The target was a Roadblock/LAMTOR2 domain-containing protein from Actinomycetes.

Target sequence: MSDTSPPHPLTEILTSLRDRVMGVSESVLSTADGLLVVADTDSSHAESVAALAAATLGVGRRMADQAGVGALREVVARCGSGHVIVMAVGDRALLTVMGDDGLDLAALQRESPATVERLSRALAADVAR

Starting antibody Fv, with heavy (HC) and light (LC) chains each numbered sequentially: VH: QVQLQQSGPRLVRPSQTLSLTCAISGDSVSNYLYGWSWIRQSPSRGLEWLGRTLSLYRGRNDYAVSVKSRITVNPDTSRNQFTLQLNSVTPEDTALYYCAREGILTKRFDIWGQGTLVTVSS VL: QSALTQPASVSGSPGQSITISCTGTSSDIGFENYVSWYQQHPDKAPKVLLYEVNKRPSGVSSRFSGSKSGNTASLTISGLQAEDQADYHCSSYTDNGKFVFGGGTKLTVL

The predicted pose of the binder on its target:
Amino acid sequence: MSDTSPPHPLTEILTSLRDRVMGVSESVLSTADGLLVVADTDSSHAESVAALAAATLGVGRRMADQAGVGALREVVARCGSGHVIVMAVGDRALLTVMGDDGLDLAALQRESPATVERLSRALAADVAR
Amino acid sequence: QVQLQQSGPRLVRPSQTLSLTCAISGDSVSNYLYGWSWIRQSPSRGLEWLGRTLSLYRGRNDYAVSVKSRITVNPDTSRNQFTLQLNSVTPEDTALYYCAREGILTKRFDIWGQGTLVTVSS
Amino acid sequence: QSALTQPASVSGSPGQSITISCTGTSSDIGFENYVSWYQQHPDKAPKVLLYEVNKRPSGVSSRFSGSKSGNTASLTISGLQAEDQADYHCSSYTDNGKFVFGGGTKLTVL
């Protein structure tokens, strides 16, 4: 197969999030249909994460719609030894953040809007309008 | 502006391999926001998507079920192009072949090559 | 063998509106909103008119609009003009990562 993802703004955005939020161990940018775009992780499970994240966001969006509570922004899985957070990035992309027990959730909530906006802008700049 | 320029033979004999090339200018075959597809058109079947190559994190190819046993789509980063190889062709593979760029988010084919009419006959 | 069903032809007079249907299944048209429409004039490559059901690329006239209900998508052309005479193709991305096209519709402007 060809080279891994080039060092583009998307990769830098992911690593910047990890550097700024304590306890973020991995992150994956993917499409709503489950394609892996870039990852800040050991890549052995990133494709599975992309597929599972798409399913998770899809179910979450249906739940939000049924409940009438507006557009889904994120799904948080609180786990035995960490967290998995799936965030919408516009209509067609999503960011999955994985963190250990030391994850600073408050910092993640504080930083994620800017991160999502940077990702949205980078994706829109490369898609013809 | 992004342009796709096709090249390859116009006549191929049955049982041989059909090989076409699509050269990309104004963009990179390695751009992970786009996929690179081959689509063919015939009077009897209309437009028919054949397959794509995606230069996502680890690369990925997807092929139509009807041709998946005979098709290969390869990117070539050094020449900034991608190729179609369709093995064991028959006259039913006679068609106008297009290459096209796909947005990975929008799933639209926004840039098309000029088309190459390939005839498969003896 | 087209996965998506379109009428073979439609016709209309200048100034009128026409609608072209595209019917598939829950695995394609009914899967998310990845429906696109392409206009093709004789001897030319297809050109995208709409994507994501109803979005227009820059430079495409607002006379072209799209909708979807269940497994059927529709392209509507309002204010028909002579240059709209062309073939129109629908496409859909599928739930298994592939693309399918309709058989195409020849639009005649009378």

Every structure and binding outcome here was computed, and nothing was measured.

The first variant was HC K107->N, at a CDR-H3 lysine that formed a salt bridge with target D33. This change was predicted to strongly disfavor binding. No reliable pose emerged, but neutral asparagine cannot form that salt bridge, which was the likely cost.

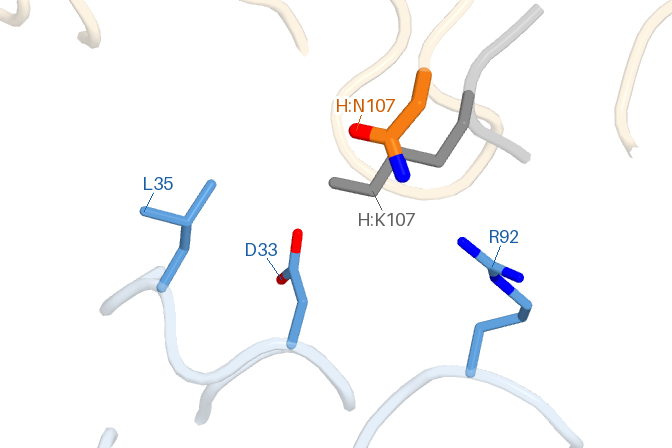
HC K107->N near target D33, L35 and R92, with the old side chain gray, the new one orange and target residues blue. Dashes in these pictures mark polar contacts in a single prediction; a bond that most other predictions lack is treated as absent in the text.

HC L56->F/R60->N altered CDR-H2, where both old residues lay against target L35 and the leucine also touched L36. The variant underperformed the incumbent, still the starting design, in predicted binding. The phenylalanine kept only target L36 and the asparagine grazed E47, so uncovering hydrophobic L35 probably hurt.

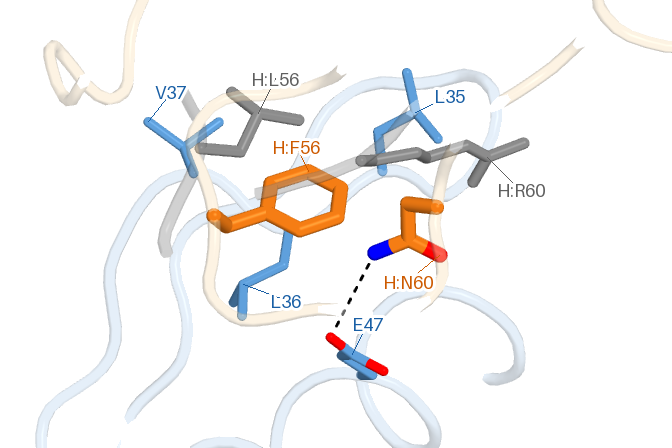
HC L56->F/R60->N with target L35, L36, V37 and E47.

HC R58->Y/K107->R replaced an arginine hydrogen-bonded to target S43 and the lysine paired with target D33. The computed verdict was strongly unfavorable. The complex could not be modelled confidently, leaving no contacts to show which change was responsible.

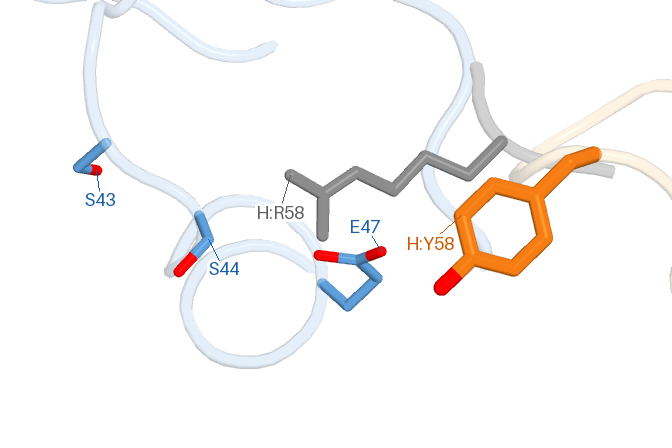
HC R58->Y with target S43, S44 and E47.

HC L33->N changed a CDR-H1 leucine that rested on target D126. Benchmarked against the incumbent, it ranked higher for predicted binding and was carried forward. The asparagine hydrogen-bonded to the backbone of target A122 and touched L123 and A125, while HC R108 gained a salt bridge with target D126. A small polar group probably suited this exposed helix end better than leucine did.

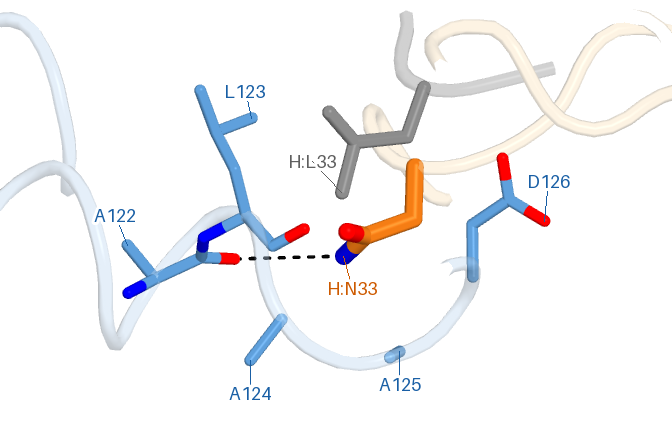
HC L33->N with target A122 through D126.

LC E52->W replaced a CDR-L2 glutamate that formed a salt bridge with target R92. Its predicted influence on binding was neutral, so it was not kept. Tryptophan lay against target R92 and V127, perhaps making up in buried surface for the lost charge pair.

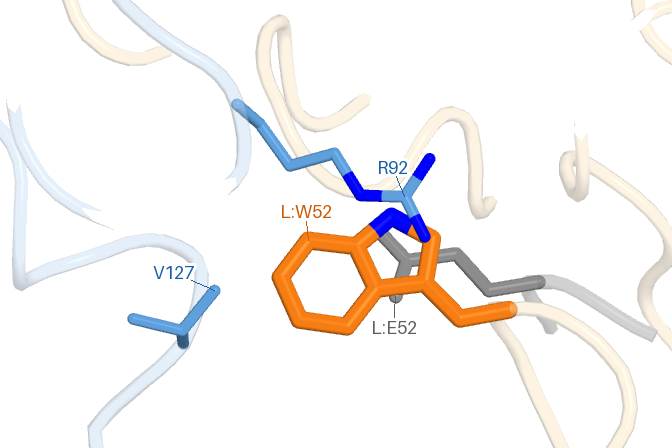
LC E52->W with target R92 and V127.

LC E52->D shortened that same partner of target R92. In the model, this binder performed like the incumbent, which stayed. Aspartate retained the salt bridge with less packing, suggesting that side-chain length mattered little here.

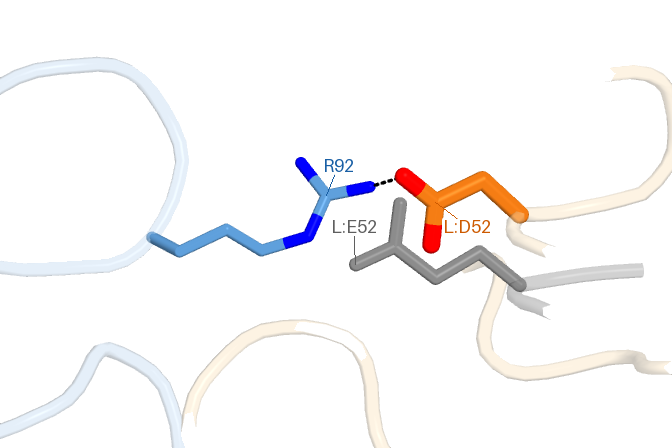
LC E52->D with target R92.

HC R108->G removed a CDR-H3 side chain that held target D126 by a salt bridge and a hydrogen bond to its backbone. The predicted verdict was strongly unfavorable. Glycine made no stable contact, the pose shifted, and HC Y34 and L105 also lost contacts with target D126. The arginine probably anchored this region, though glycine's flexibility may have added to the loss.

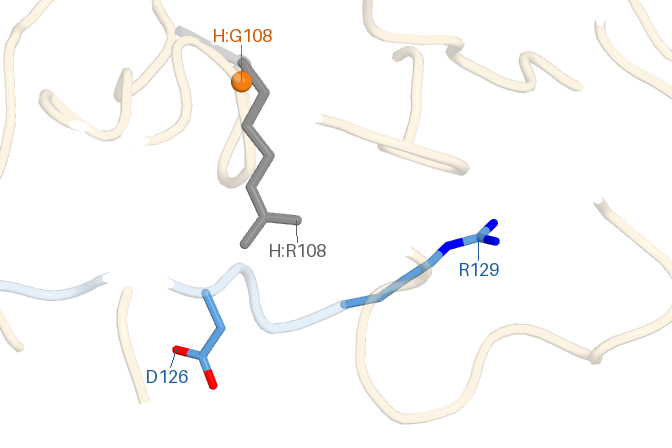
HC R108->G with target D126 and R129.

HC Y32->F/K107->R changed a tyrosine nestled against target H8, L10, A122 and L123, along with the lysine paired with target D33. The variant ranked far below the incumbent for predicted binding. Arginine kept the salt bridge, while phenylalanine touched target H8, L10 and V38 but left A122 and L123. Losing hold of that helix may have contributed.

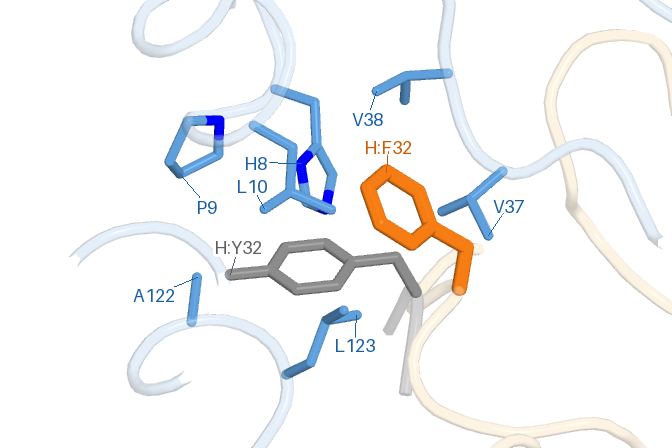
HC Y32->F with target H8, L10, V38, A122 and L123.

LC P57->I replaced a proline that only brushed target R129. The change had a neutral influence on modelled binding and was dropped. Isoleucine found no lasting contact, as might be expected at the edge of an interface.

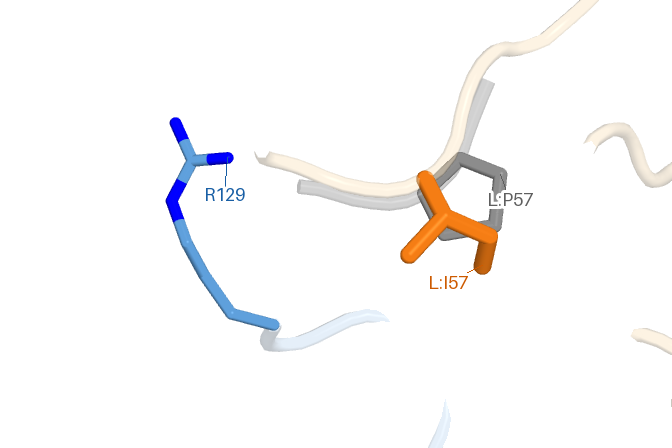
LC P57->I with target R129.

HC K107->R then appeared alone, again at the partner of target D33. This binder was predicted to underperform the incumbent. The salt bridge survived, so the contacts did not explain the loss, although the bulkier guanidinium may have fitted less well. The larger drop when HC Y32->F accompanied it suggested that removing the tyrosine hydroxyl carried its own cost.

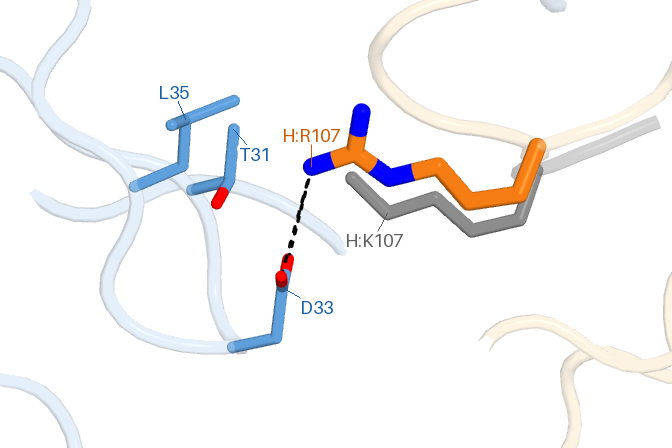
HC K107->R with target T31, D33 and L35.

HC T106->Y/LC P57->E changed a threonine that hydrogen-bonded to target D126 through both backbone and side chain, plus the proline near target R129. The computed verdict was unfavorable. Tyrosine instead bonded to target D91 and touched R92 and V127, while glutamate made no stable contact. HC L105 also lost its backbone bond to target D126, so disruption around that aspartate was a plausible cause.

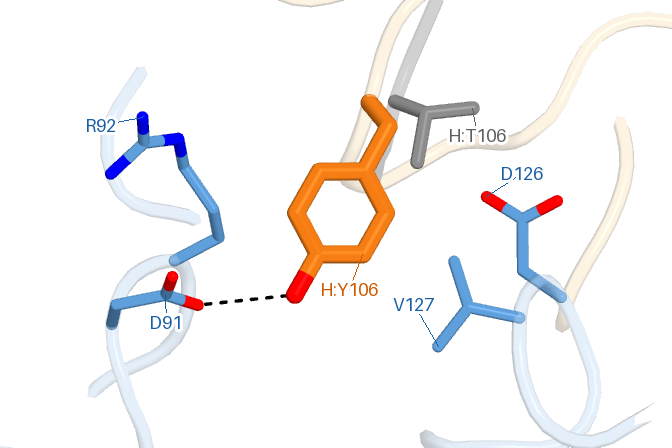
HC T106->Y with target D91, R92, D126 and V127.

HC G59->W/LC D95->S involved residues with no persistent target contact. The variant ranked about level with the incumbent for predicted binding and was not retained. Neither new residue engaged the target, and contacts gained and lost elsewhere apparently balanced out.

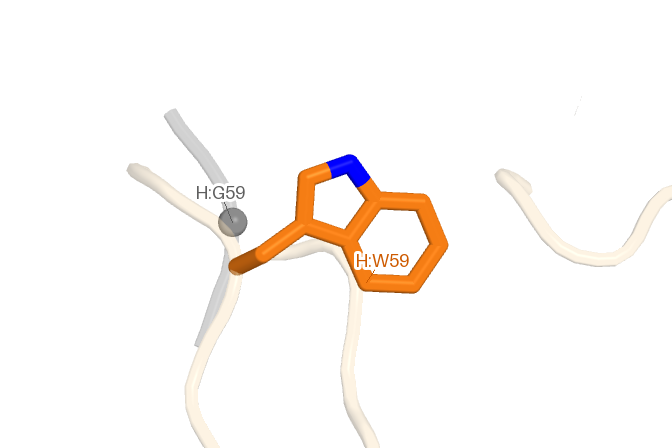
HC G59->W, with no target residue close enough to draw.

HC Y34->F/L54->M changed a tyrosine lying against target A125 and D126 and a leucine touching target L35. The pair was predicted to favor binding and joined the incumbent. Both new residues kept the same partners, and HC N33 gained a hydrogen bond to the backbone of target A125. Flexible methionine or the smaller aromatic side chain may have eased the fit, but neither was tested alone.

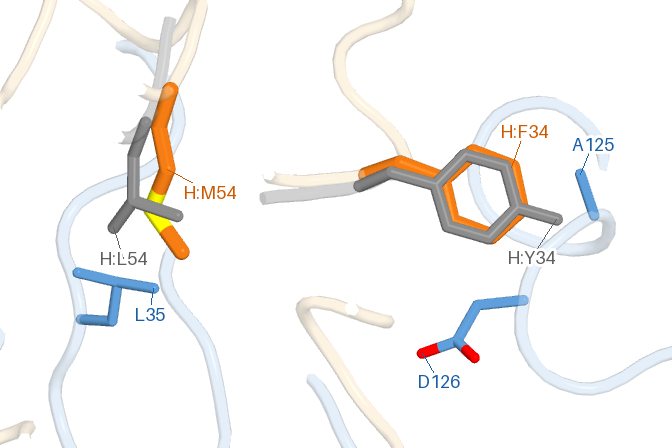
HC Y34->F/L54->M with target L35, A125 and D126.

HC G103->R/LC E52->Q replaced a glycine that skimmed target D126 and the glutamate paired with target R92. This binder fell far short of the incumbent in the prediction, and no dependable pose was found. Since tryptophan had been tolerated at LC 52, crowding of CDR-H3 by arginine seemed likelier than charge loss as the cause, though this remained unproven.

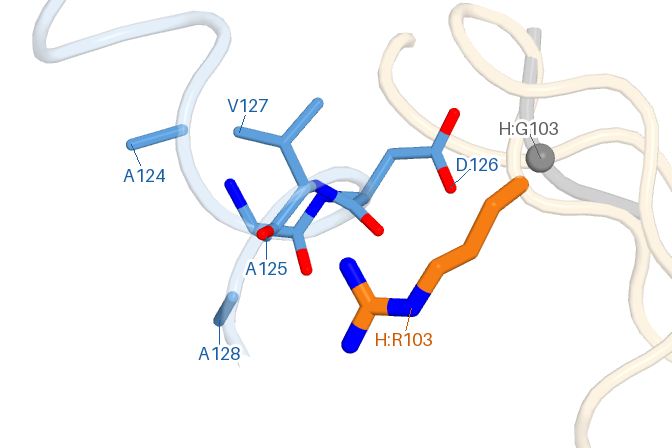
HC G103->R laid onto the earlier design's pose, with target A124 through A128.

HC T106->Q/LC Y34->K changed the threonine bonded to target D126 and a tyrosine resting on target D33. The predicted verdict was strongly unfavorable. Without a trustworthy pose, the reason was uncertain. Glutamine may have disturbed the bonds to target D126, or lysine may have been repelled by nearby target R92.

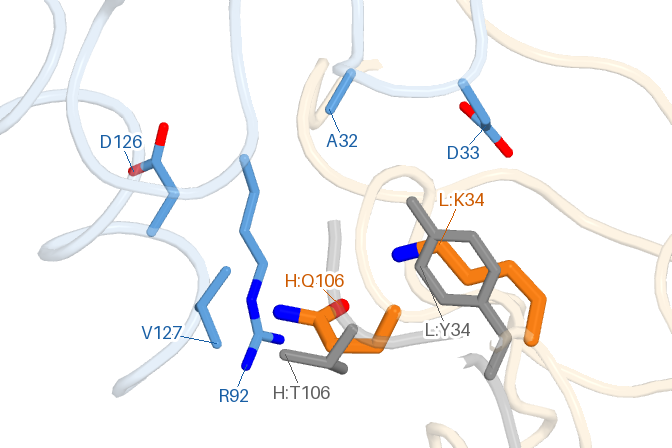
HC T106->Q/LC Y34->K with target D33, R92, D126 and V127.

HC E102->A/LC G97->F altered CDR-H3 and CDR-L3 residues that had no consistent contact with the target. Against the incumbent, the variant ranked higher for predicted binding, and both changes were kept. Phenylalanine settled onto target G34 and L35, while alanine remained out of contact. Extra hydrophobic burial was an appealing explanation, but removing the glutamate could also have helped indirectly.

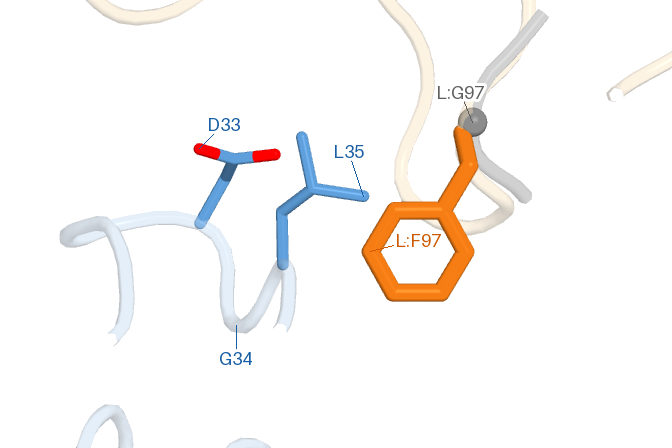
LC G97->F with target D33, G34 and L35.

HC R108->I replaced the arginine that, in this incumbent, hydrogen-bonded to the backbone of target D126. The change was predicted to disfavor binding. Isoleucine made no stable contact, and HC F34 lost its packing against target A125. As with glycine, the missing long hydrogen-bond donor was the likely problem.

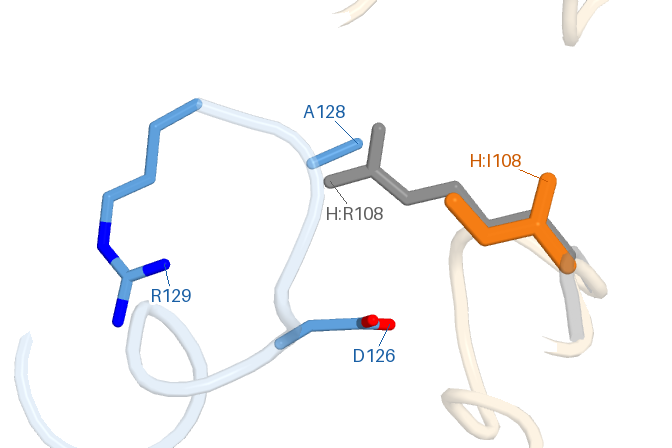
HC R108->I with target D126, A128 and R129.

The best design overall carried HC L33->N/Y34->F/L54->M/E102->A and LC G97->F, and it ranked far above the start for predicted binding.

Final sequence: VH: QVQLQQSGPRLVRPSQTLSLTCAISGDSVSNYNFGWSWIRQSPSRGLEWLGRTMSLYRGRNDYAVSVKSRITVNPDTSRNQFTLQLNSVTPEDTALYYCARAGILTKRFDIWGQGTLVTVSS VL: QSALTQPASVSGSPGQSITISCTGTSSDIGFENYVSWYQQHPDKAPKVLLYEVNKRPSGVSSRFSGSKSGNTASLTISGLQAEDQADYHCSSYTDNFKFVFGGGTKLTVL

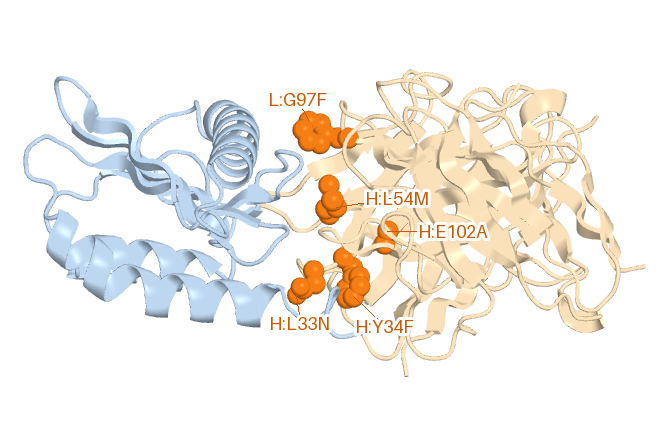
The final complex, with the target pale blue, the binder pale orange and side chains that differ from the start as orange spheres.

The predictions favored a binder that met target D33 with lysine at HC 107 and surrounded target D126 with hydrogen bonds from HC T106, HC R108 and the HC L105 backbone. Beside the target helix ending at A122 and L123, they preferred tyrosine at HC 32 and a small polar asparagine at HC 33. Target L35 was best covered by hydrophobic side chains, here HC M54, HC L56 and LC F97, with HC R60 alongside, while HC F34 lay against target A125 and D126. The gains involving HC F34, M54, A102 and LC F97 were seen only in pairs.

LC 52, LC 57, LC 95 and HC 59 each tolerated some substitution without benefit. The predictions argued against replacing HC K107, even with arginine, or removing HC R108. Less directly, through paired changes, they also discouraged enlarging HC G103 or T106 and uncovering target L35.